# Fitting a helical minibinder to a Sphingomonas DUF86 protein

A methionine sits amid the charged and polar side chains of this site, offering a greasy foothold among arginines, aspartates and glutamates. The target is a DUF86 domain-containing protein from Sphingomonas, and the 77-residue minibinder meets it with two helices.

Target sequence: MSSDRVTTRLQDIVDNADWIAEYLGDYDLERFRRDRKTADAVERCLARISEAIVQIGPEEATRVGIVLPWHDVRSLGNRLRHEYRRINRSMIFETARNDIPALRQTALKALEN

Starting binder: MSEKEKKILEIIERIESLLFQQKIIAGKLERFIEQAEKSDESPEEKAKKIKLLLKVHEVISEQIEEAIRELKAELSQ

Predicted starting complex, target first:
């Protein structure tokens, strides 16, 4: 993958992470579970982030500091793209709250260096 | 396949999906605990993340129980 493609995928990660933060606002889990529209928007952003990570690939991701777990990211992304109606909204919320902010910072640092 | 058998299969598939998701949450908990000593996060931030993981596990467990009750009801007809 060319460095221009890696840069584009890193920018995709940052952009979608920012949209997730905007959509989540101050939601708690129960409000998120009840709000189908917001949940669908966050889920789509997560799917785009997962695809960007897959396209960067494990070698380039390691070089830029995006660290594991690749199996879980790939597995979740596959389910989001193929079985999205079966993915629990509570899982989506937890990933968005607990995992995405650190991933954003890693992608942003990679873009600036 | 009858409509009843189709409904039963759908419930089983939902239970399988929920169990898979619960394994993912359990793996996240395990890795978080293994890395907790090394993390620079405050105890409050760590507790917040663990509490959310545990709440998600609870929600999935409740959904599995509900699906099992649904399955039992279909089999009792």
């Amino acid at each position: 993958m060319s460095s221009d493609r890696v840069t584009t995928r890193l920018q995709d990660i940052v952009d979608n992470a920012d949209w997730i933060a905007e959509y989540l606002g101050d939601y708690d889990l129960e409000r998120f579970r009840r709000d189908r529209k917001t949940a669908d928007a966050v889920e789509r952003c997560l799917a785009r982030i997962s695809e960007a990570i897959v396209q960067i690939g494990p070698e380039e991701a390691t070089r830029v500091g995006i660290v594991l777990p690749w199996h879980d990211v790939r597995s979740l992304g596959n389910r989001l793209r193929h079985e999205y109606r079966r993915i629990n909204r509570s899982m989506i919320f937890e990933t968005a709250r607990n995992d995405i902010p650190a991933l954003r910072q890693t992608a942003l640092k990679a873009l600036e260096n | 396949m009858s409509e009843k058998e189709k409904k039963i299969l759908e419930i089983i598939e939902r239970i399988e999906s929920l169990l898979f998701q619960q394994k993912i949450i359990a793996g996240k908990l395990e890795r978080f605990i293994e890395q907790a000593e090394k993390s620079d996060e405050s105890p409050e931030e760590k507790a917040k993340k663990i509490k959310l993981l545990l709440k998600v596990h609870e929600v999935i467990s409740e959904q599995i129980e509900e699906a099992i009750r649904e399955l039992k009801a279909e089999l009792s007809q």

All structures and outcomes here are computed predictions, not measurements. Each trial mutates the binder and is compared with the current lead, the best design up to that point.

## Trial 1: Lys28His + Lys55Ile

Introduced into this binder, Lys28His + Lys55Ile is a large predicted setback for binding. Lys28, on helix 1, forms salt bridges with target Glu94 and Asp99, while Lys55, on helix 2, rests against target Leu29. The variant has no reliable pose. Histidine is shorter than lysine and mostly uncharged, which may matter, but either mutation could be responsible.

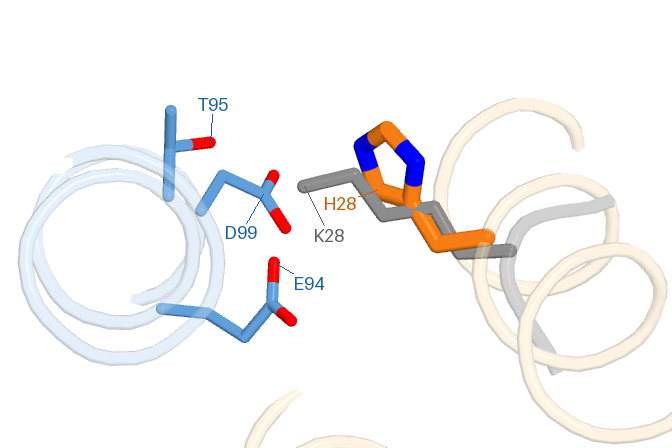
Lys28His overlaid on the lead's pose near Glu94, Thr95 and Asp99, with the old side chain gray, the new one orange and target residues blue. In every panel, a dashed line is a polar contact in that particular model; the text follows the consensus of the predictions, so the two can differ.

## Trial 2: Glu13Leu + Lys28Glu

Relative to the current lead, this pair is likely very detrimental to binding. Again the complex cannot be modelled with confidence. Glu13 has no steady target contact, so I suspect Lys28Glu, which would put a negative charge beside the target's carboxylates.

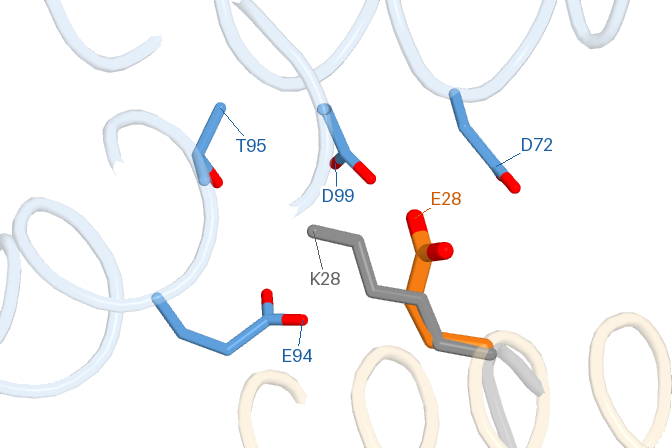
Lys28Glu overlaid on the lead's pose near target Asp72, Glu94 and Asp99.

## Trial 3: Gln63Glu

If I had to sum up the prediction for Gln63Glu in a word, it'd be better. This helix 2 position keeps its hydrogen bond to target Asn88 and adds a salt bridge with target Arg33, probably because glutamate supplies charge at the same reach. Binder Glu13 also pairs with target Arg85, and binder Val59 meets target Ser90. This becomes the current lead.

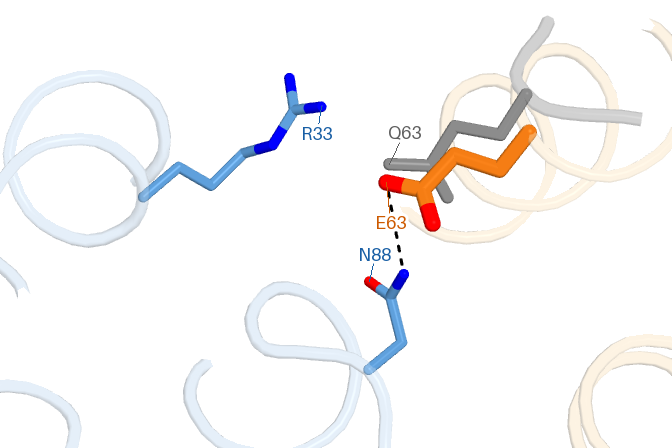
Gln63Glu with target Arg33 and Asn88.

## Trial 4: Leu53Ile + Glu63Ile

These mutations are a major setback for predicted binding, leaving no trustworthy pose. Isoleucine cannot reproduce Glu63's bonds to target Arg33 and Asn88. It also changes the branching at position 53, where leucine lies against target Glu94, so the blame cannot be divided.

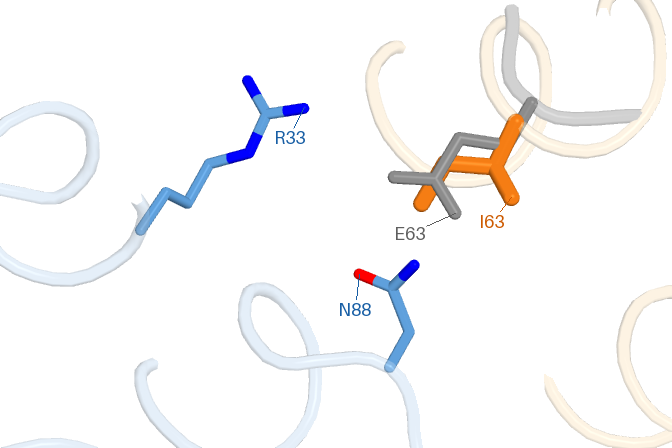
Glu63Ile overlaid on the lead's pose near target Arg33 and Asn88.

## Trial 5: Lys49Asn + Glu63Asp

This pair is likely detrimental to binding. Asp63 keeps the hydrogen bond to target Asn88 but loses Arg33, plausibly because it is one carbon shorter. On the same helix, Asn49 only grazes target Asn98, where lysine packed. Binder Leu52 also leaves target Arg97, and a few new contacts elsewhere apparently fail to compensate.

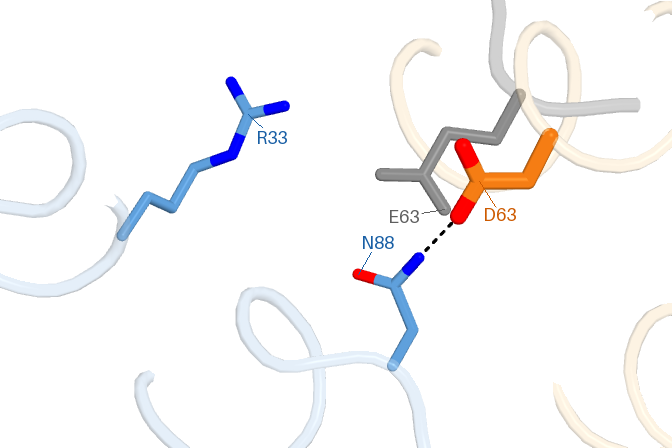
Glu63Asp with target Arg33 and Asn88.

## Trial 6: Gln21Met + Lys28Ile

The predicted verdict on Gln21Met + Lys28Ile is much worse. In the lead, Gln21 on helix 1 touches target Ile87 and hydrogen-bonds to the Asn88 backbone, while Lys28 bonds to target Glu94, Thr95 and Asp99. Two nonpolar replacements remove that bonding capacity, perhaps explaining why no dependable pose emerges.

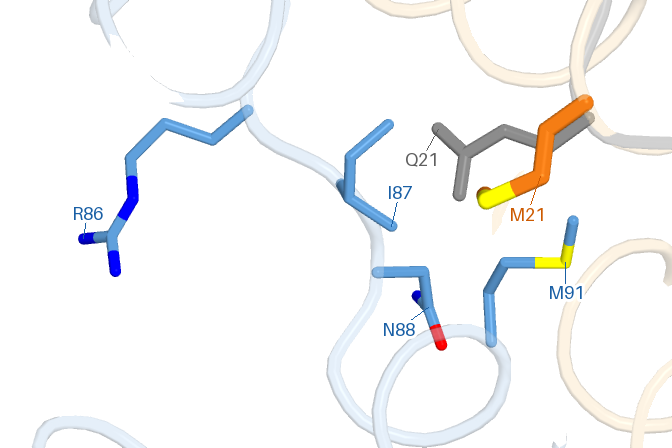
Gln21Met overlaid on the lead's pose near target Ile87, Asn88 and Met91.

## Trial 7: Ile25Arg + Val56Gln

In this binder, the pair is a severe predicted setback. Ile25 on helix 1 sits against target Met91, and Val56 on helix 2 against target Ser90 and Glu94. Longer, polar side chains may fit these spots poorly, though the variant's pose is too uncertain to tell.

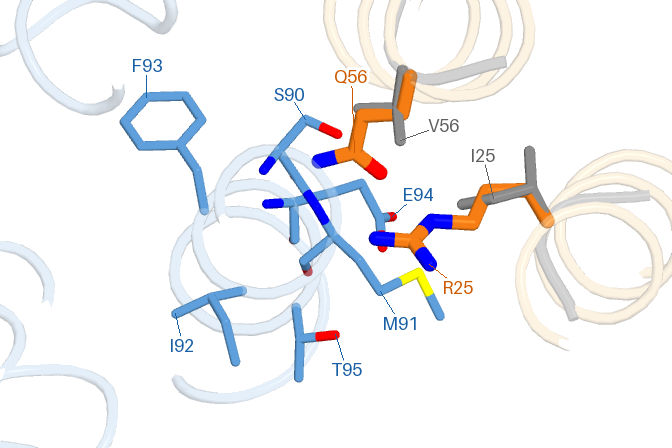
Ile25Arg + Val56Gln overlaid on the lead's pose near target Ser90, Met91 and Glu94.

## Trial 8: Phe20Gly

Phe20Gly is likely neutral for binding. Removing this helix 1 ring nearly erases its contact with target Arg79, and binder Ser17 and Gln21 lose their packing on target Arg85 and Ile87. Those contacts seem to contribute little. The lead keeps Phe20.

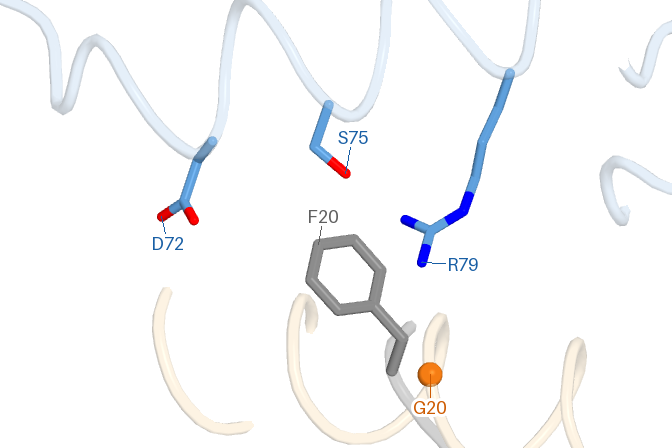
Phe20Gly with target Asp72, Ser75 and Arg79.

## Trial 9: Glu13Pro + Leu52Tyr

I'd sum up this prediction as far worse. Leu52, on helix 2, nestles against target Phe93, Glu94 and Arg97. Tyrosine trades Arg97 for Leu29 and hydrogen-bonds to Glu94, but binder Lys49 and Leu53 lose their packing, and binder Lys55 ends up near the like-charged target Arg33. Pro13 touches target Tyr84 and Arg85, gives up the salt bridge and may strain helix 1. Either mutation could be at fault.

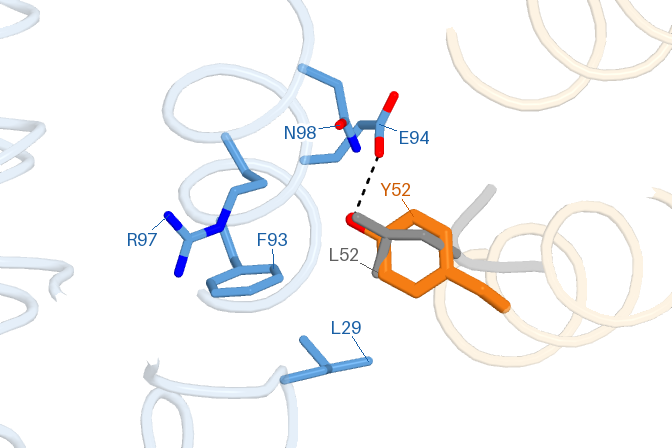
Leu52Tyr with target Leu29, Phe93, Glu94 and Arg97.

## Trial 10: Ser17Asp + Leu52Arg

Together, these are a large setback for modelled binding. Asp17, whose serine merely touched target Arg85, forms salt bridges with Arg79 and Arg85, and Arg52 forms one with target Glu94. However, position 52 abandons target Phe93 and Arg97, and binder Val56 comes off Glu94. The lost packing may outweigh the new charge pairs.

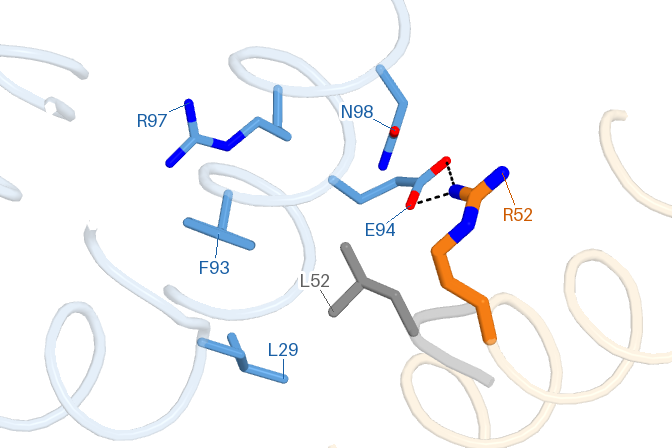
Leu52Arg with target Phe93, Glu94, Arg97 and Asn98.

## Trial 11: Leu19Ile + Val56Glu

Against the current lead, this pair is likely highly detrimental to binding, and no confident complex results. Leu19 makes no steady target contact. The likelier culprit is Glu56, which would place a carboxylate where valine packs against the target's own Glu94.

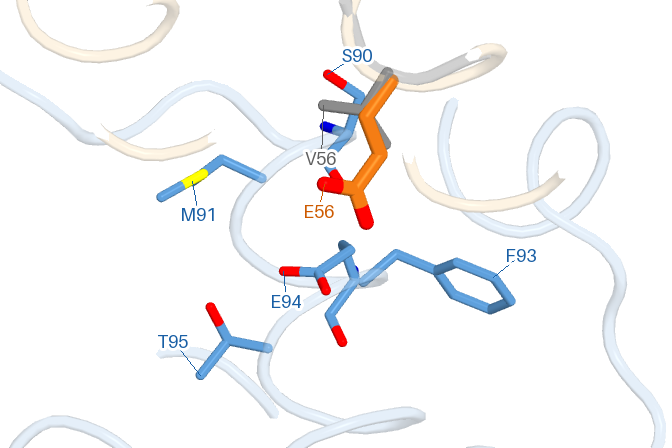
Val56Glu overlaid on the lead's pose near target Ser90, Met91 and Glu94.

## Trial 12: Gln21Asp + Ile24Tyr

In a word, the prediction is better. On helix 1, Asp21 exchanges target Ile87 and the Asn88 backbone for a salt bridge with Arg79 and contact with Met91. Tyr24 keeps isoleucine's packing on target Met91, adds Ser75 and hydrogen-bonds to Asp72. Binder contacts with target Arg85 and Thr95 disappear. Both new residues look complementary to their surroundings, but neither is tested alone. Both join Glu63 in the current lead.

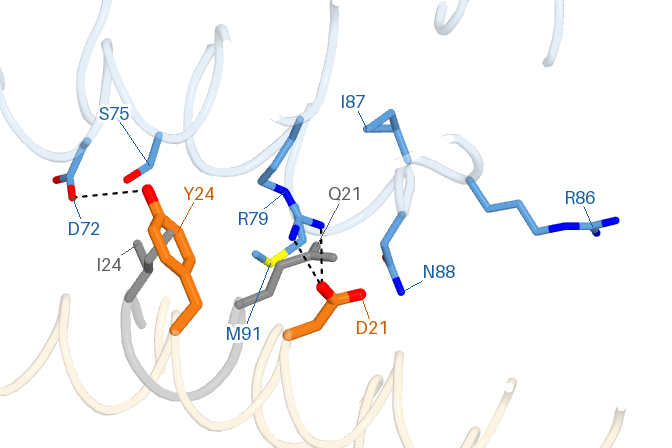
Gln21Asp + Ile24Tyr with target Asp72, Ser75, Arg79 and Met91.

## Trial 13: Leu52Arg

Introduced alone, Leu52Arg is a major predicted setback. Arginine again bridges to target Glu94 and touches Asn98 while giving up Phe93 and Arg97. Binder Tyr24 loses its hydrogen bond to target Asp72, and binder Lys49 loses one to the Asn98 backbone. With the mutation isolated, I infer that leucine's nonpolar fit is worth more here than a salt bridge.

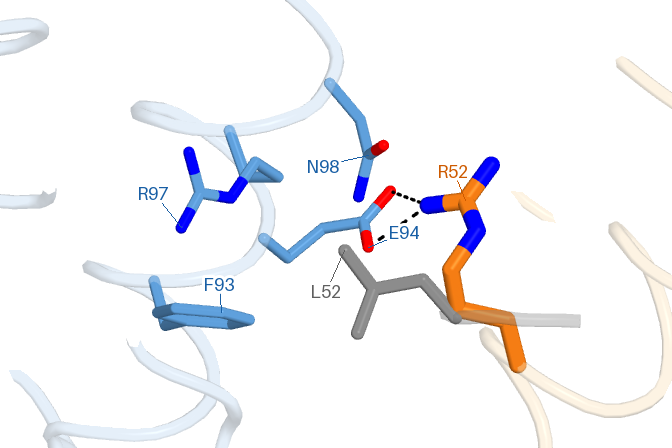
Leu52Arg with target Phe93, Glu94, Arg97 and Asn98.

## Trial 14: Lys49Phe + Val56Thr

This pair is likely very harmful to binding, and its pose is unreliable. Lys49 packs against target Asn98 and shares backbone-mediated hydrogen bonds with it, an arrangement a bulky ring could disturb. Threonine resembles valine in shape but brings a hydroxyl to the contact with target Ser90 and Glu94. Their effects cannot be separated.

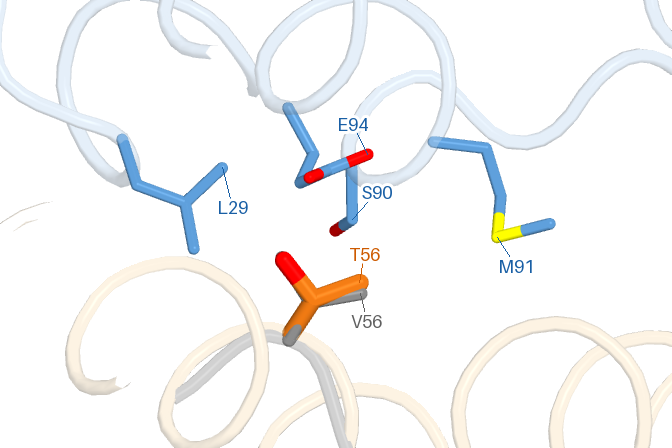
Val56Thr overlaid on the lead's pose near target Ser90, Met91 and Glu94.

## Trial 15: Lys4Asp + Lys28Leu

My summary of this prediction is much worse. No credible pose remains. Lys4 has no steady target contact, whereas the lead's Lys28 bridges target Asp72, Glu94 and Asp99. Leucine cannot answer that acidic cluster, making it the probable cause.

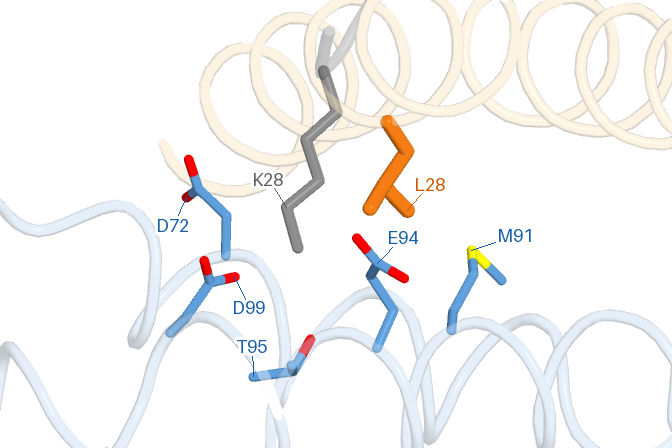
Lys28Leu with target Asp72, Glu94 and Asp99.

## Trial 16: His57Asn

Introduced into this binder, His57Asn is a neutral change for predicted binding. Neither side chain at this helix 2 position steadily touches the target, which presumably explains the indifference. His57 stays.

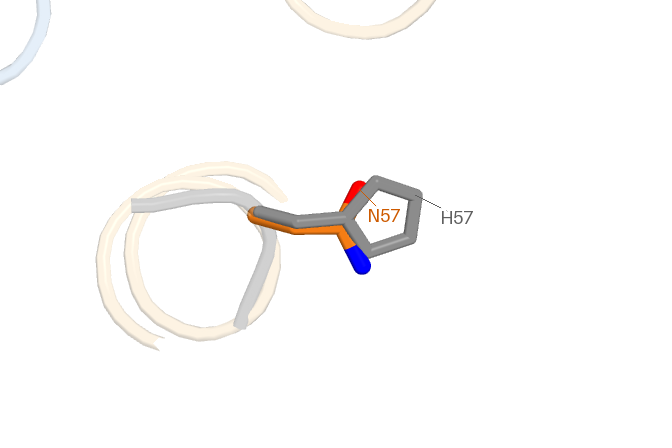
His57Asn, with no target residue close enough to draw.

## Trial 17: Ser17Asp

Relative to the current lead, Ser17Asp is likely neutral for binding. Ser17 has no steady partner in this lead, and aspartate gains packing and a salt bridge with target Arg85. The contacts don't explain why that brings no benefit, and the mutation is not kept.

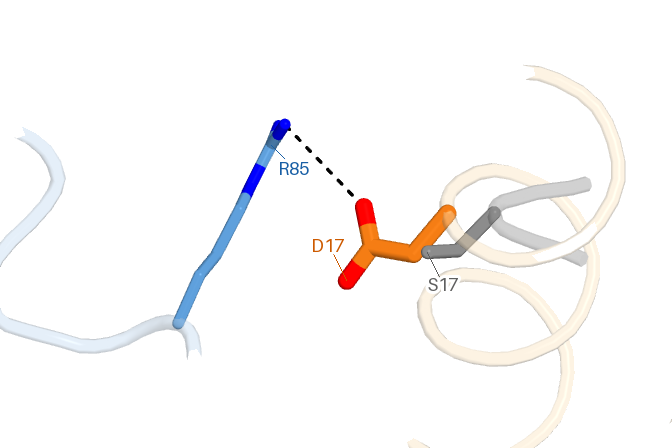
Ser17Asp with target Arg85.

## Trial 18: Phe32His

One word for the expected effect of Phe32His is neutral. Neither ring on helix 1 makes lasting contact with the target, so there is probably little to gain or lose. Phe32 remains.

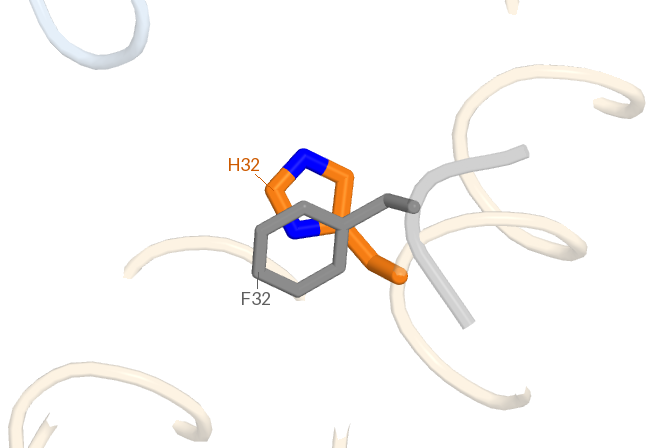
Phe32His, with no target residue close enough to draw.

## Trial 19: Gln35Lys

Gln35Lys is a neutral change for modelled binding. On helix 1, glutamine just brushes the target's loop residue Leu68, while lysine packs against it. That extra contact seems too minor to matter, and the lead is unchanged.

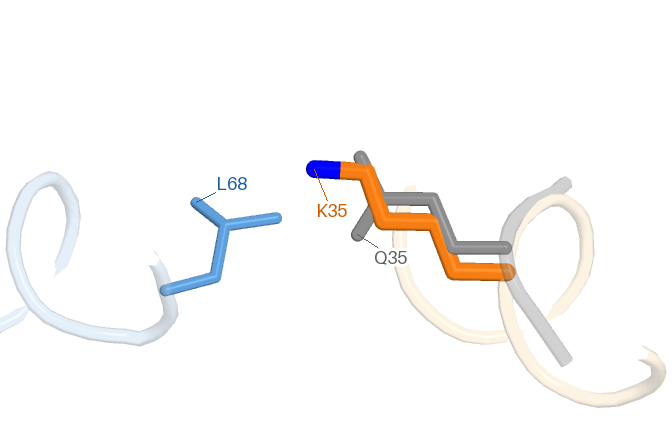
Gln35Lys with target Leu68.

## The final design

The best design is the one from trial 12, carrying Gln21Asp + Ile24Tyr + Gln63Glu. It has a confidently modelled interface and is predicted to bind far better than the start.

Final binder: MSEKEKKILEIIERIESLLFDQKYIAGKLERFIEQAEKSDESPEEKAKKIKLLLKVHEVISEEIEEAIRELKAELSQ

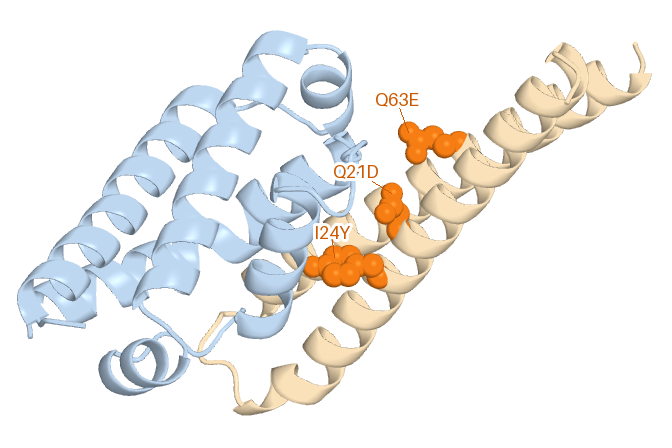
The final complex, with the target pale blue, the binder pale orange and side chains that differ from the start as orange spheres.

## What this target wants from a binder

The predictions favor nonpolar packing framed by matched charges. On helix 1, that means lysine at 28 facing target Asp72, Glu94 and Asp99, with Arg31 also pairing with Asp72. Binder Asp21, Tyr24 and Ile25 surround target Met91, the first two adding polar bonds to Arg79 and Asp72.

On helix 2, they favor leucine at 52 against target Phe93 and Arg97, compact nonpolar residues at 53 and 56 against Glu94, lysine at 49 beside Asn98, and glutamate at 63 reaching both Arg33 and Asn88. Binder positions 17, 20, 32, 35 and 57 each tolerate the single mutation tried.

Avoid arginine at 52, the clearest predicted liability. Replacing Lys28, making position 56 polar, and shortening or uncharging Glu63 also look unfavorable, though that evidence comes largely from paired mutations. Above all, the models discourage trading well-fitted packing for an extra salt bridge.